Q: The target is a bacterial transcriptional activator domain-containing protein.

Its sequence: MEGKNSNPAGVREAVTNTDLSPAATPQPSEAQSRVLARLLGMADRYRSEDALCQAADICFDLIENHEHSPEAGRAREHLMEIAEHYENGGQRRLARHLYERLL

The starting antibody Fv, numbered sequentially along each chain: VH: EVQLVESGGGLVQPGGSLRLSCAASGFTSDQAELHWVRQAPGKGLEWVAYIHNSPIFTDYADSVKGRFTISADTSKNTAYLQMNSLRAEDTAVYYCARIETYKSGGRTQEETYWGQGTLVTVSS VL: DIQMTQSPSSLSASVGDRVTITCRASQDVDDELAWYQQKPGKAPKLLIYSASNLQSGVPSRFSGSGSGTDFTLTISSLQPEDFATYYCQQDKSFPFTFGQGTKVEIK

Here is the predicted structure of the unmutated complex.
Amino acid sequence: MEGKNSNPAGVREAVTNTDLSPAATPQPSEAQSRVLARLLGMADRYRSEDALCQAADICFDLIENHEHSPEAGRAREHLMEIAEHYENGGQRRLARHLYERLL
Amino acid sequence: EVQLVESGGGLVQPGGSLRLSCAASGFTSDQAELHWVRQAPGKGLEWVAYIHNSPIFTDYADSVKGRFTISADTSKNTAYLQMNSLRAEDTAVYYCARIETYKSGGRTQEETYWGQGTLVTVSS
Amino acid sequence: DIQMTQSPSSLSASVGDRVTITCRASQDVDDELAWYQQKPGKAPKLLIYSASNLQSGVPSRFSGSGSGTDFTLTISSLQPEDFATYYCQQDKSFPFTFGQGTKVEIK
């Protein structure tokens, strides 16, 4: 099991300053978790408004910069649903691109 | 009436840079894909890069990865191809192609539109 | 990358002939195969998408068939304006590779 969330490219609030136990994978602090949950809520709102690229952008940011968070897991589910929406709408190359980027 | 116009081609030395533009007009559809396709003199077609009508979805041919960047300015309905570290083998006519998808009679249909191309020559 | 191989590389035919061009993919591409026509000095023009769907405005003498790895473009009665080079392209997987082209000359 790898330690802290890797941040190759991302935008997230600073982690609350708690002791980082060597026995566990680093997890977002309580404050950071609230920020991440708000970002998921924004992605949900964008999806309800059919602003799928904005929703996807938030979700990719979560999985790339906070990959061990529960919010990243939810973001992957959102991206799968967005890809299915594009596929059902006939945007098959876009859907396949999304599926491939999720791997 | 729908139209795609490429611009920005020209003569450049190896190692140089160019930025191509693909300006779209007359399109009113929901979703579109934009591709760059090139054709070296006397050769066939080669797919170069892809962007959905949103800039978060891009991909590139292996031959240009790391050197070319595709982007879009939705407020100007224009896509761009930034070409850096150009090589002689990048010499080609560069086309932009726009794919639009519609639902008609319960079936999904596609229409593809091409620009006239812009010539890039990479030579000493 | 999925390699696309067209046959023949070139052909000569008379007006009125039935012309058949084939395209083979190195991997299964389902029906995600397009056919393009390109005349000298012009941009390519889409003829067929998704293996068999005729693009709007394309004459009905053009047809496409096949799935998986083997695809065919057919021109049922060649016309003088059909002198061109024809390309297949798979659009199942990035990168969306083209075949090498088939030049059709009117004899």

A: Every structure and outcome here is computed, not measured.

Q: What does heavy T101->S in CDR-H3 do?

A: It ranks about level with the start, which remains the template. Neither has a reliable pose, so contacts cannot show what the removed methyl does.

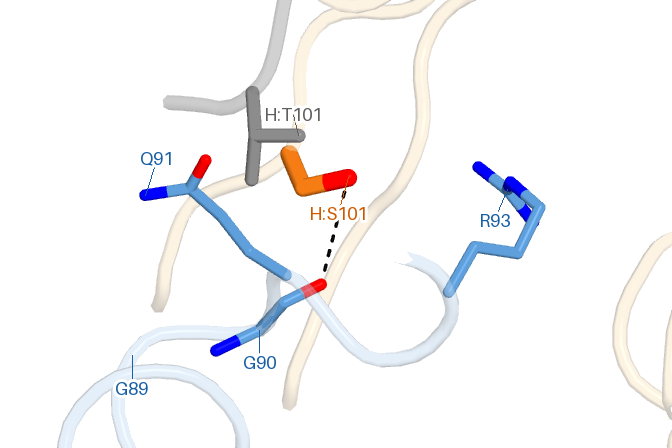
Heavy T101->S near target G90, Q91 and R93, with old side chains gray, new ones orange and the target blue. Here and below, any dashes link polar atoms that lie close in one sampled model; some don't hold up in repeat predictions, and the text doesn't count them.

Q: And heavy H52->F and P55->F in CDR-H2, with light K92->R in CDR-L3?

A: This variant ranks higher and becomes the template. A defined pose appears: heavy F52 lies against target C53, Y86, Q91 and L94, and heavy F55 against C53 and A56. Light R92 packs on target R96 and makes a backbone hydrogen bond with it, despite their like charges. The rings plausibly suit this largely nonpolar helical patch, but the three substitutions share the credit.

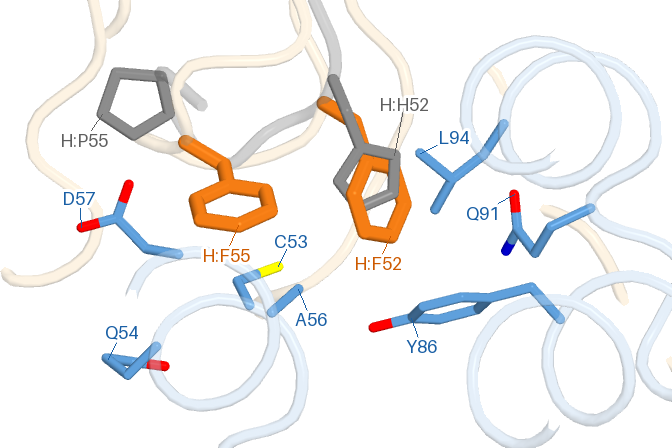
Heavy H52->F and P55->F beside target C53, A56, Y86 and L94.

Q: What about heavy N53->M and F55->P, with light R92->K?

A: The calculation disfavors them, and the pose becomes uncertain. Heavy N53 only grazed target C53, so undoing the two earlier substitutions, which touched target C53, A56 and R96, is the likelier cause.

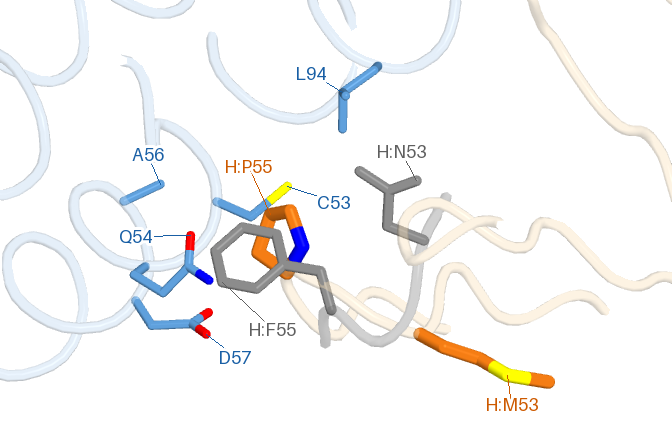
Heavy F55->P and N53->M near target C53, A56 and L94.

Q: How do heavy F55->L and I56->H fare?

A: They rank lower, again without a reliable pose. Heavy I56 only brushed target D57 and R101. Leucine may replace the ring on target C53 and A56 poorly, though the histidine could also be responsible.

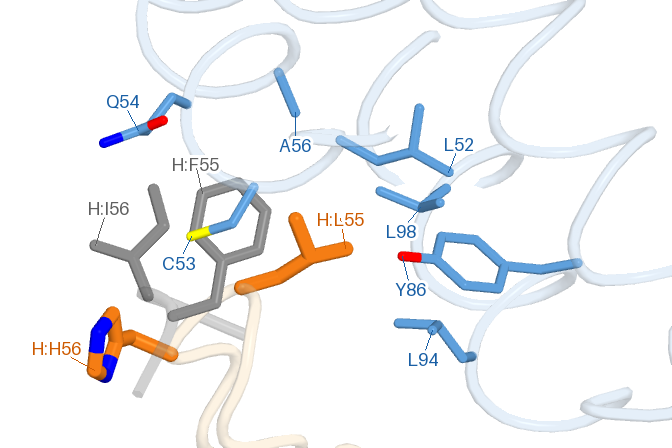
Heavy F55->L and I56->H near target C53, A56, Y86 and L94.

Q: And heavy E110->W in CDR-H3?

A: It is disfavored. The glutamate formed salt bridges with target R92 and R93, and with tryptophan no dependable pose remains. These arginines seem to need an opposite charge more than bulk.

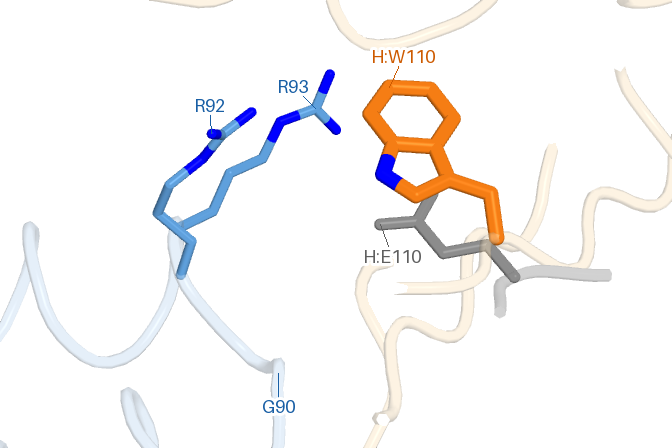
Heavy E110->W beside target R92 and R93.

Q: What comes of light F96->Y in CDR-L3?

A: The ranking hardly moves, and the template stays. Either ring rests on target R93. Light D31 gains a salt bridge to target R92 as heavy E110 loses one, and the added hydroxyl brings no evident benefit.

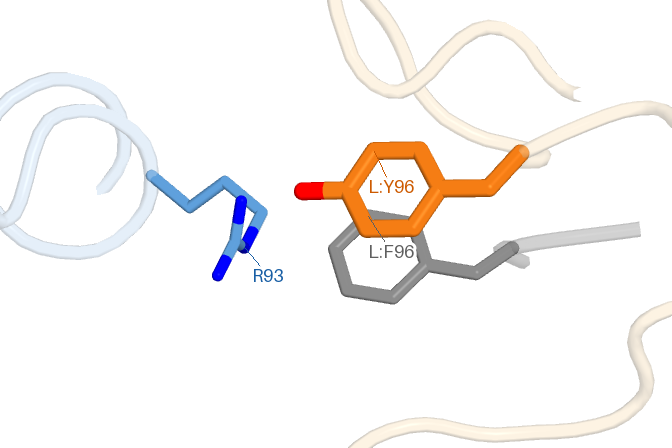
Light F96->Y beside target R93.

Q: What about heavy T108->I in CDR-H3 with light F94->K in CDR-L3?

A: The pair ranks far higher and is the new template. Heavy I108 extends threonine's contact with target G90 to G89, where the lack of side chains lets a nonpolar group approach the backbone. Light 94 trades packing on target H97 for a salt bridge with E100, while heavy Y50 now packs on and hydrogen-bonds to H97. Some salt bridges to target R92 disappear. Neither substitution is tested alone.

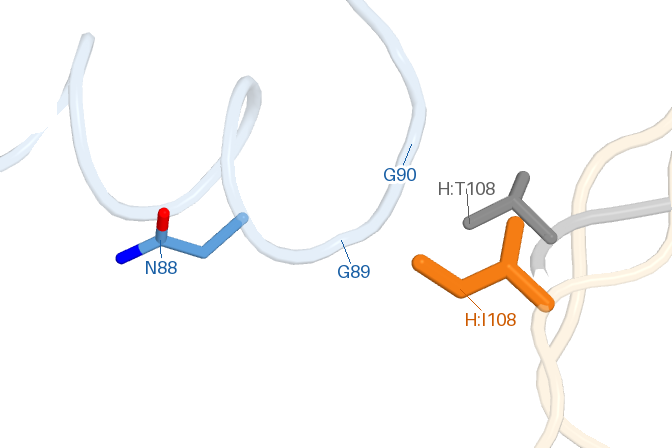
Heavy T108->I beside target N88, G89 and G90.

Q: How does heavy F52->L do?

A: It ranks lower. Phenylalanine covered target R93 and L94, whereas leucine touches L94 and H97. Heavy F55 also loses its hold on target C53, A56 and Y86, suggesting that the ring at 52 helps seat the whole loop.

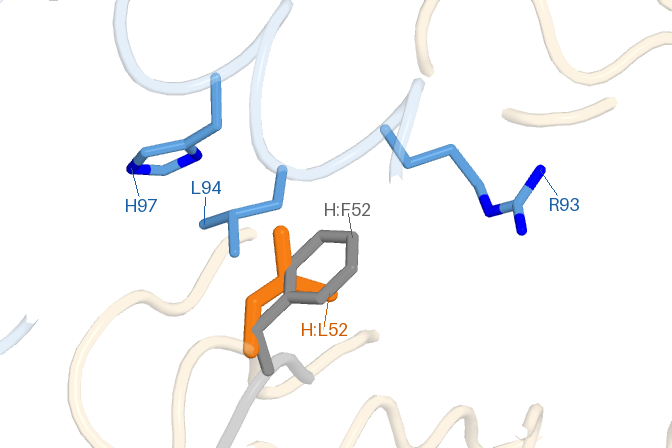
Heavy F52->L beside target R93, L94 and H97.

Q: And heavy Y50->T with F55->L, both in CDR-H2?

A: The calculation disfavors this variant. Threonine loses the tyrosine's packing and hydrogen bond with target H97, although heavy D59 picks up a bond there. Leucine keeps target C53, Y86 and L94 but swaps A56 for L98. Either smaller side chain could account for the drop.

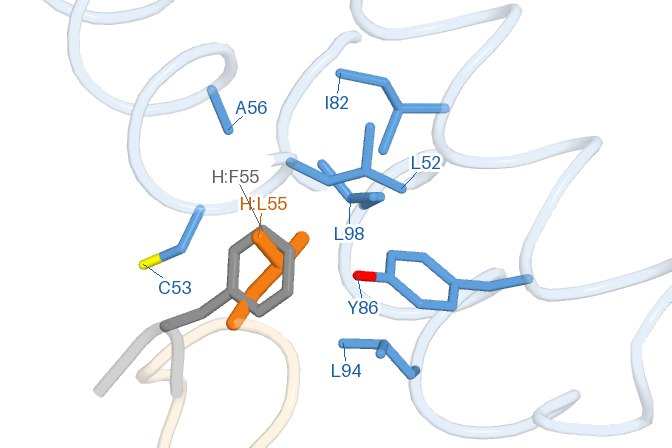
Heavy F55->L among target C53, A56, Y86, L94 and L98.

Q: What does light S50->L in CDR-L2 change?

A: It ranks about the same and is not kept. A hydrogen bond to target R92 gives way to packing against it. The binder's acidic residues reshuffle their salt bridges around target R92 and R93, perhaps evening out gains and losses.

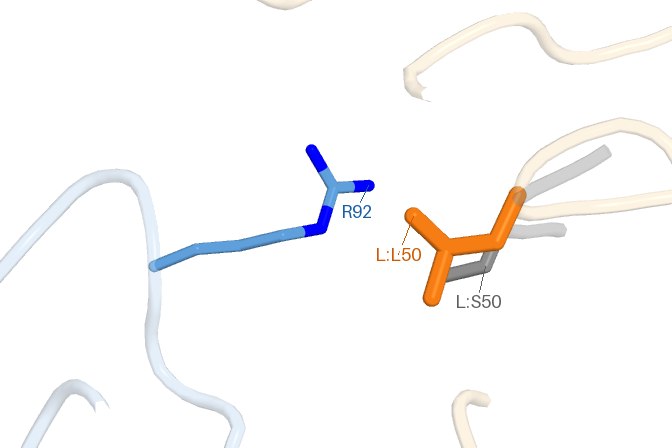
Light S50->L beside target R92.

Q: And heavy I56->D in CDR-H2?

A: It is favored and becomes the template. Neither side chain holds a lasting contact with the target, so the contacts do not explain the gain.

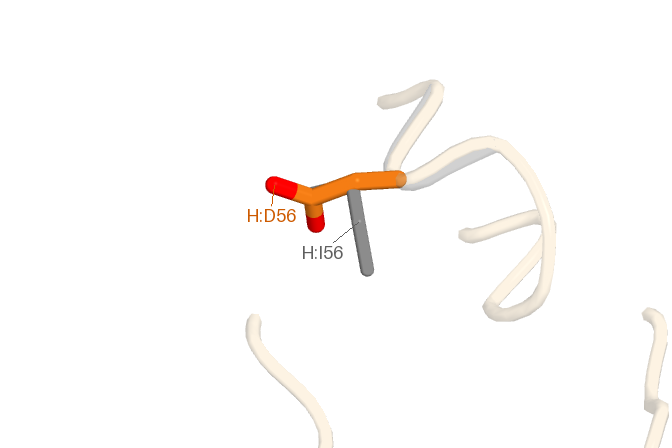
Heavy I56->D, with no target residue close enough to draw.

Q: What about heavy T101->S and T112->A in CDR-H3?

A: They leave the ranking essentially unchanged, so the template stands. Serine keeps target Q91, gives up G90 and hydrogen-bonds to R93. Heavy I108 shifts from the target glycines to R92, while heavy K103 takes up G89. Heavy 112 makes no stable contact either way.

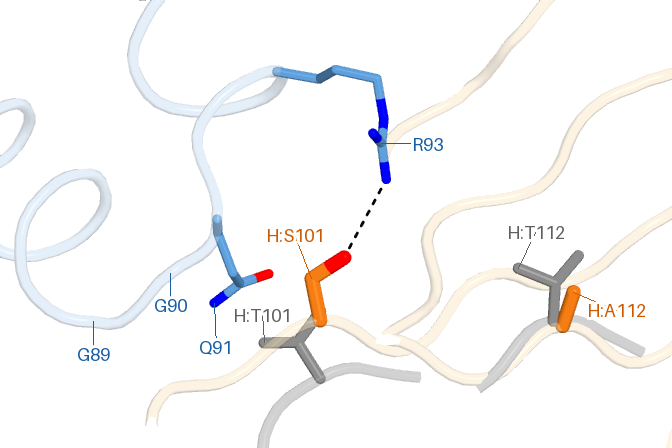
Heavy T101->S and T112->A, with target G89, G90, Q91 and R93.

Q: How do heavy F52->L and F57->Y fare with light R92->H?

A: They rank far lower. Heavy F57, in CDR-H2, nestled among target F60, L94, H97, L98 and R101, but tyrosine keeps only H97, possibly because its hydroxyl suits that greasy site poorly. Heavy L52, already disfavored alone, loses target R93. Light H92 retains only the backbone hydrogen bond to target R96. The blame cannot be apportioned.

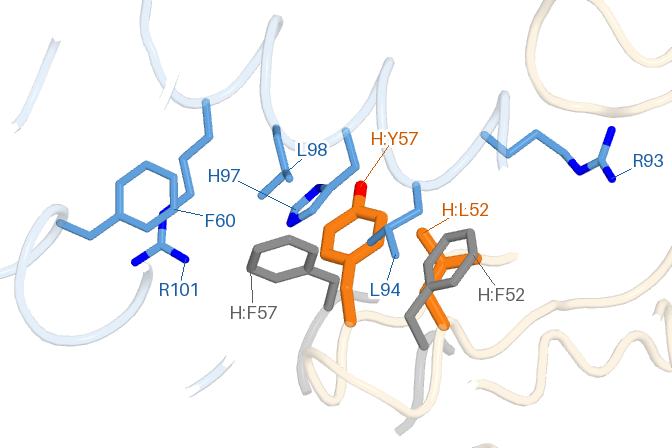
Heavy F57->Y and F52->L near target F60, R93, L94, H97 and L98.

Q: And light N53->S in CDR-L2?

A: The calculation is indifferent, and the template is unchanged. Neither small polar residue engages the target consistently.

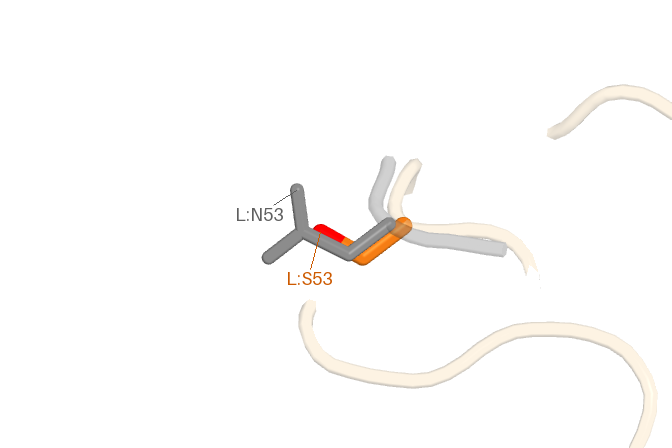
Light N53->S, with no target residue near enough to show.

Q: What happens with heavy E110->R?

A: It is strongly disfavored. The salt bridge with target R93 vanishes, and arginine finds no stable partner. Heavy E33, Y50 and F55 also lose some packing. Together with the tryptophan result, this suggests that the negative charge matters, and reversing it probably adds repulsion.

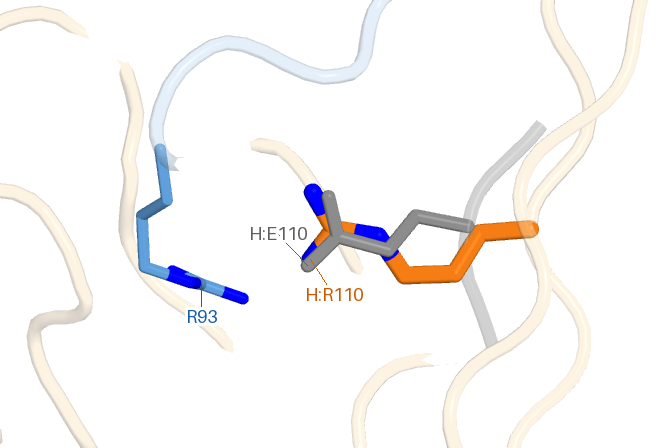
Heavy E110->R near target R93.

Q: What about heavy F52->V and F55->R with light R92->F?

A: This variant ranks far lower and has no trustworthy pose. The template's rings covered target C53, A56, Y86, R93 and L94, and its light R92 met target R96. Valine may be too small and arginine too polar for that patch, though the effects cannot be separated.

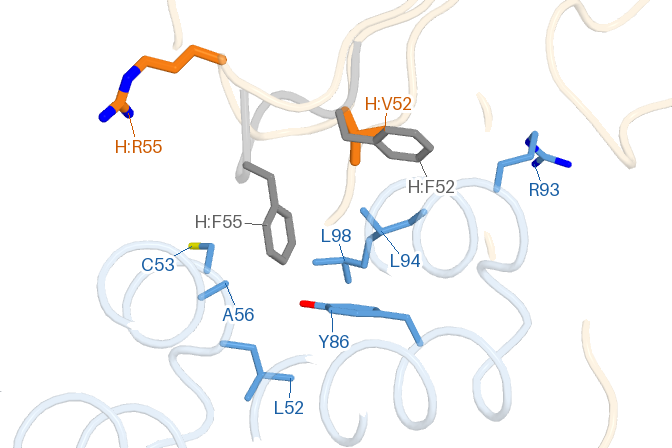
Heavy F55->R and F52->V laid onto the template's pose, near target C53, Y86, R93 and L94.

Q: And heavy N53->P, T101->S and E111->D?

A: They rank about level and are not adopted. Heavy 53 and 111 have no persistent target contact before or after. Serine again exchanges target G90 for a hydrogen bond to R93, while heavy K103 gains N88 and G89 and heavy I108 lets go of G89.

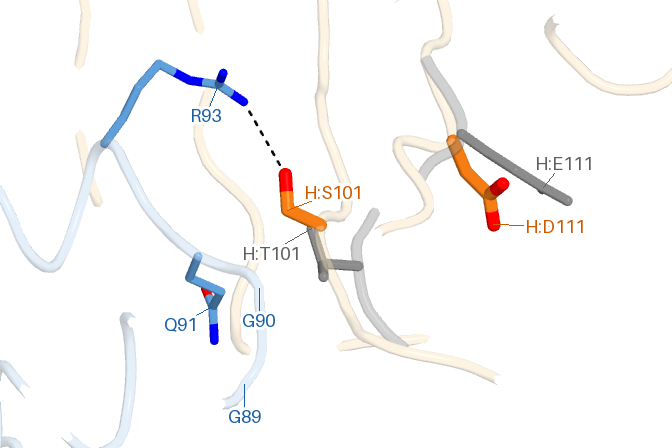
Heavy T101->S and E111->D, with target G89, G90, Q91 and R93.

Q: Which design ranks best overall?

A: The template carrying heavy H52->F, P55->F, I56->D and T108->I with light K92->R and F94->K. It ranks far above the start and has a confidently predicted interface.

Its sequence: VH: EVQLVESGGGLVQPGGSLRLSCAASGFTSDQAELHWVRQAPGKGLEWVAYIFNSFDFTDYADSVKGRFTISADTSKNTAYLQMNSLRAEDTAVYYCARIETYKSGGRIQEETYWGQGTLVTVSS VL: DIQMTQSPSSLSASVGDRVTITCRASQDVDDELAWYQQKPGKAPKLLIYSASNLQSGVPSRFSGSGSGTDFTLTISSLQPEDFATYYCQQDRSKPFTFGQGTKVEIK

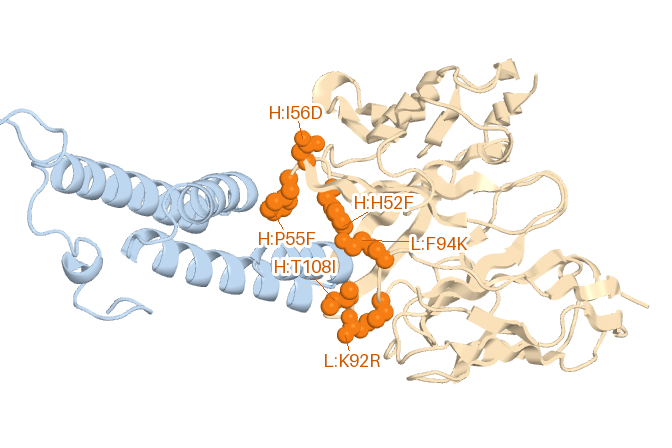
The final complex, with the target pale blue, the binder pale orange and side chains that differ from the start as orange spheres.

Q: What does this target want from a binder?

A: The predictions favor phenylalanines at heavy 52, 55 and 57, covering the helical surface around target C53, A56, F60, Y86, L94 and L98, with heavy Y50 on target H97. Of these, only heavy 52 is tested alone.

They also favor acidic partners for the target's arginines: heavy E33, heavy E110 and light D91 for R93, light D31 for R92 and light E32 for R96. The best design adds heavy I108 over the target's glycine turn, light K94 opposite target E100 and light R92 against target R96, each introduced alongside other changes. Aspartate is preferred to isoleucine at heavy 56, for reasons unclear.

Serine at heavy 101 or light 53, leucine at light 50 and tyrosine at light 96 make little predicted difference. The calculations argue against shrinking the CDR-H2 rings, making them more polar, or replacing heavy E110 with a bulky neutral or positive side chain.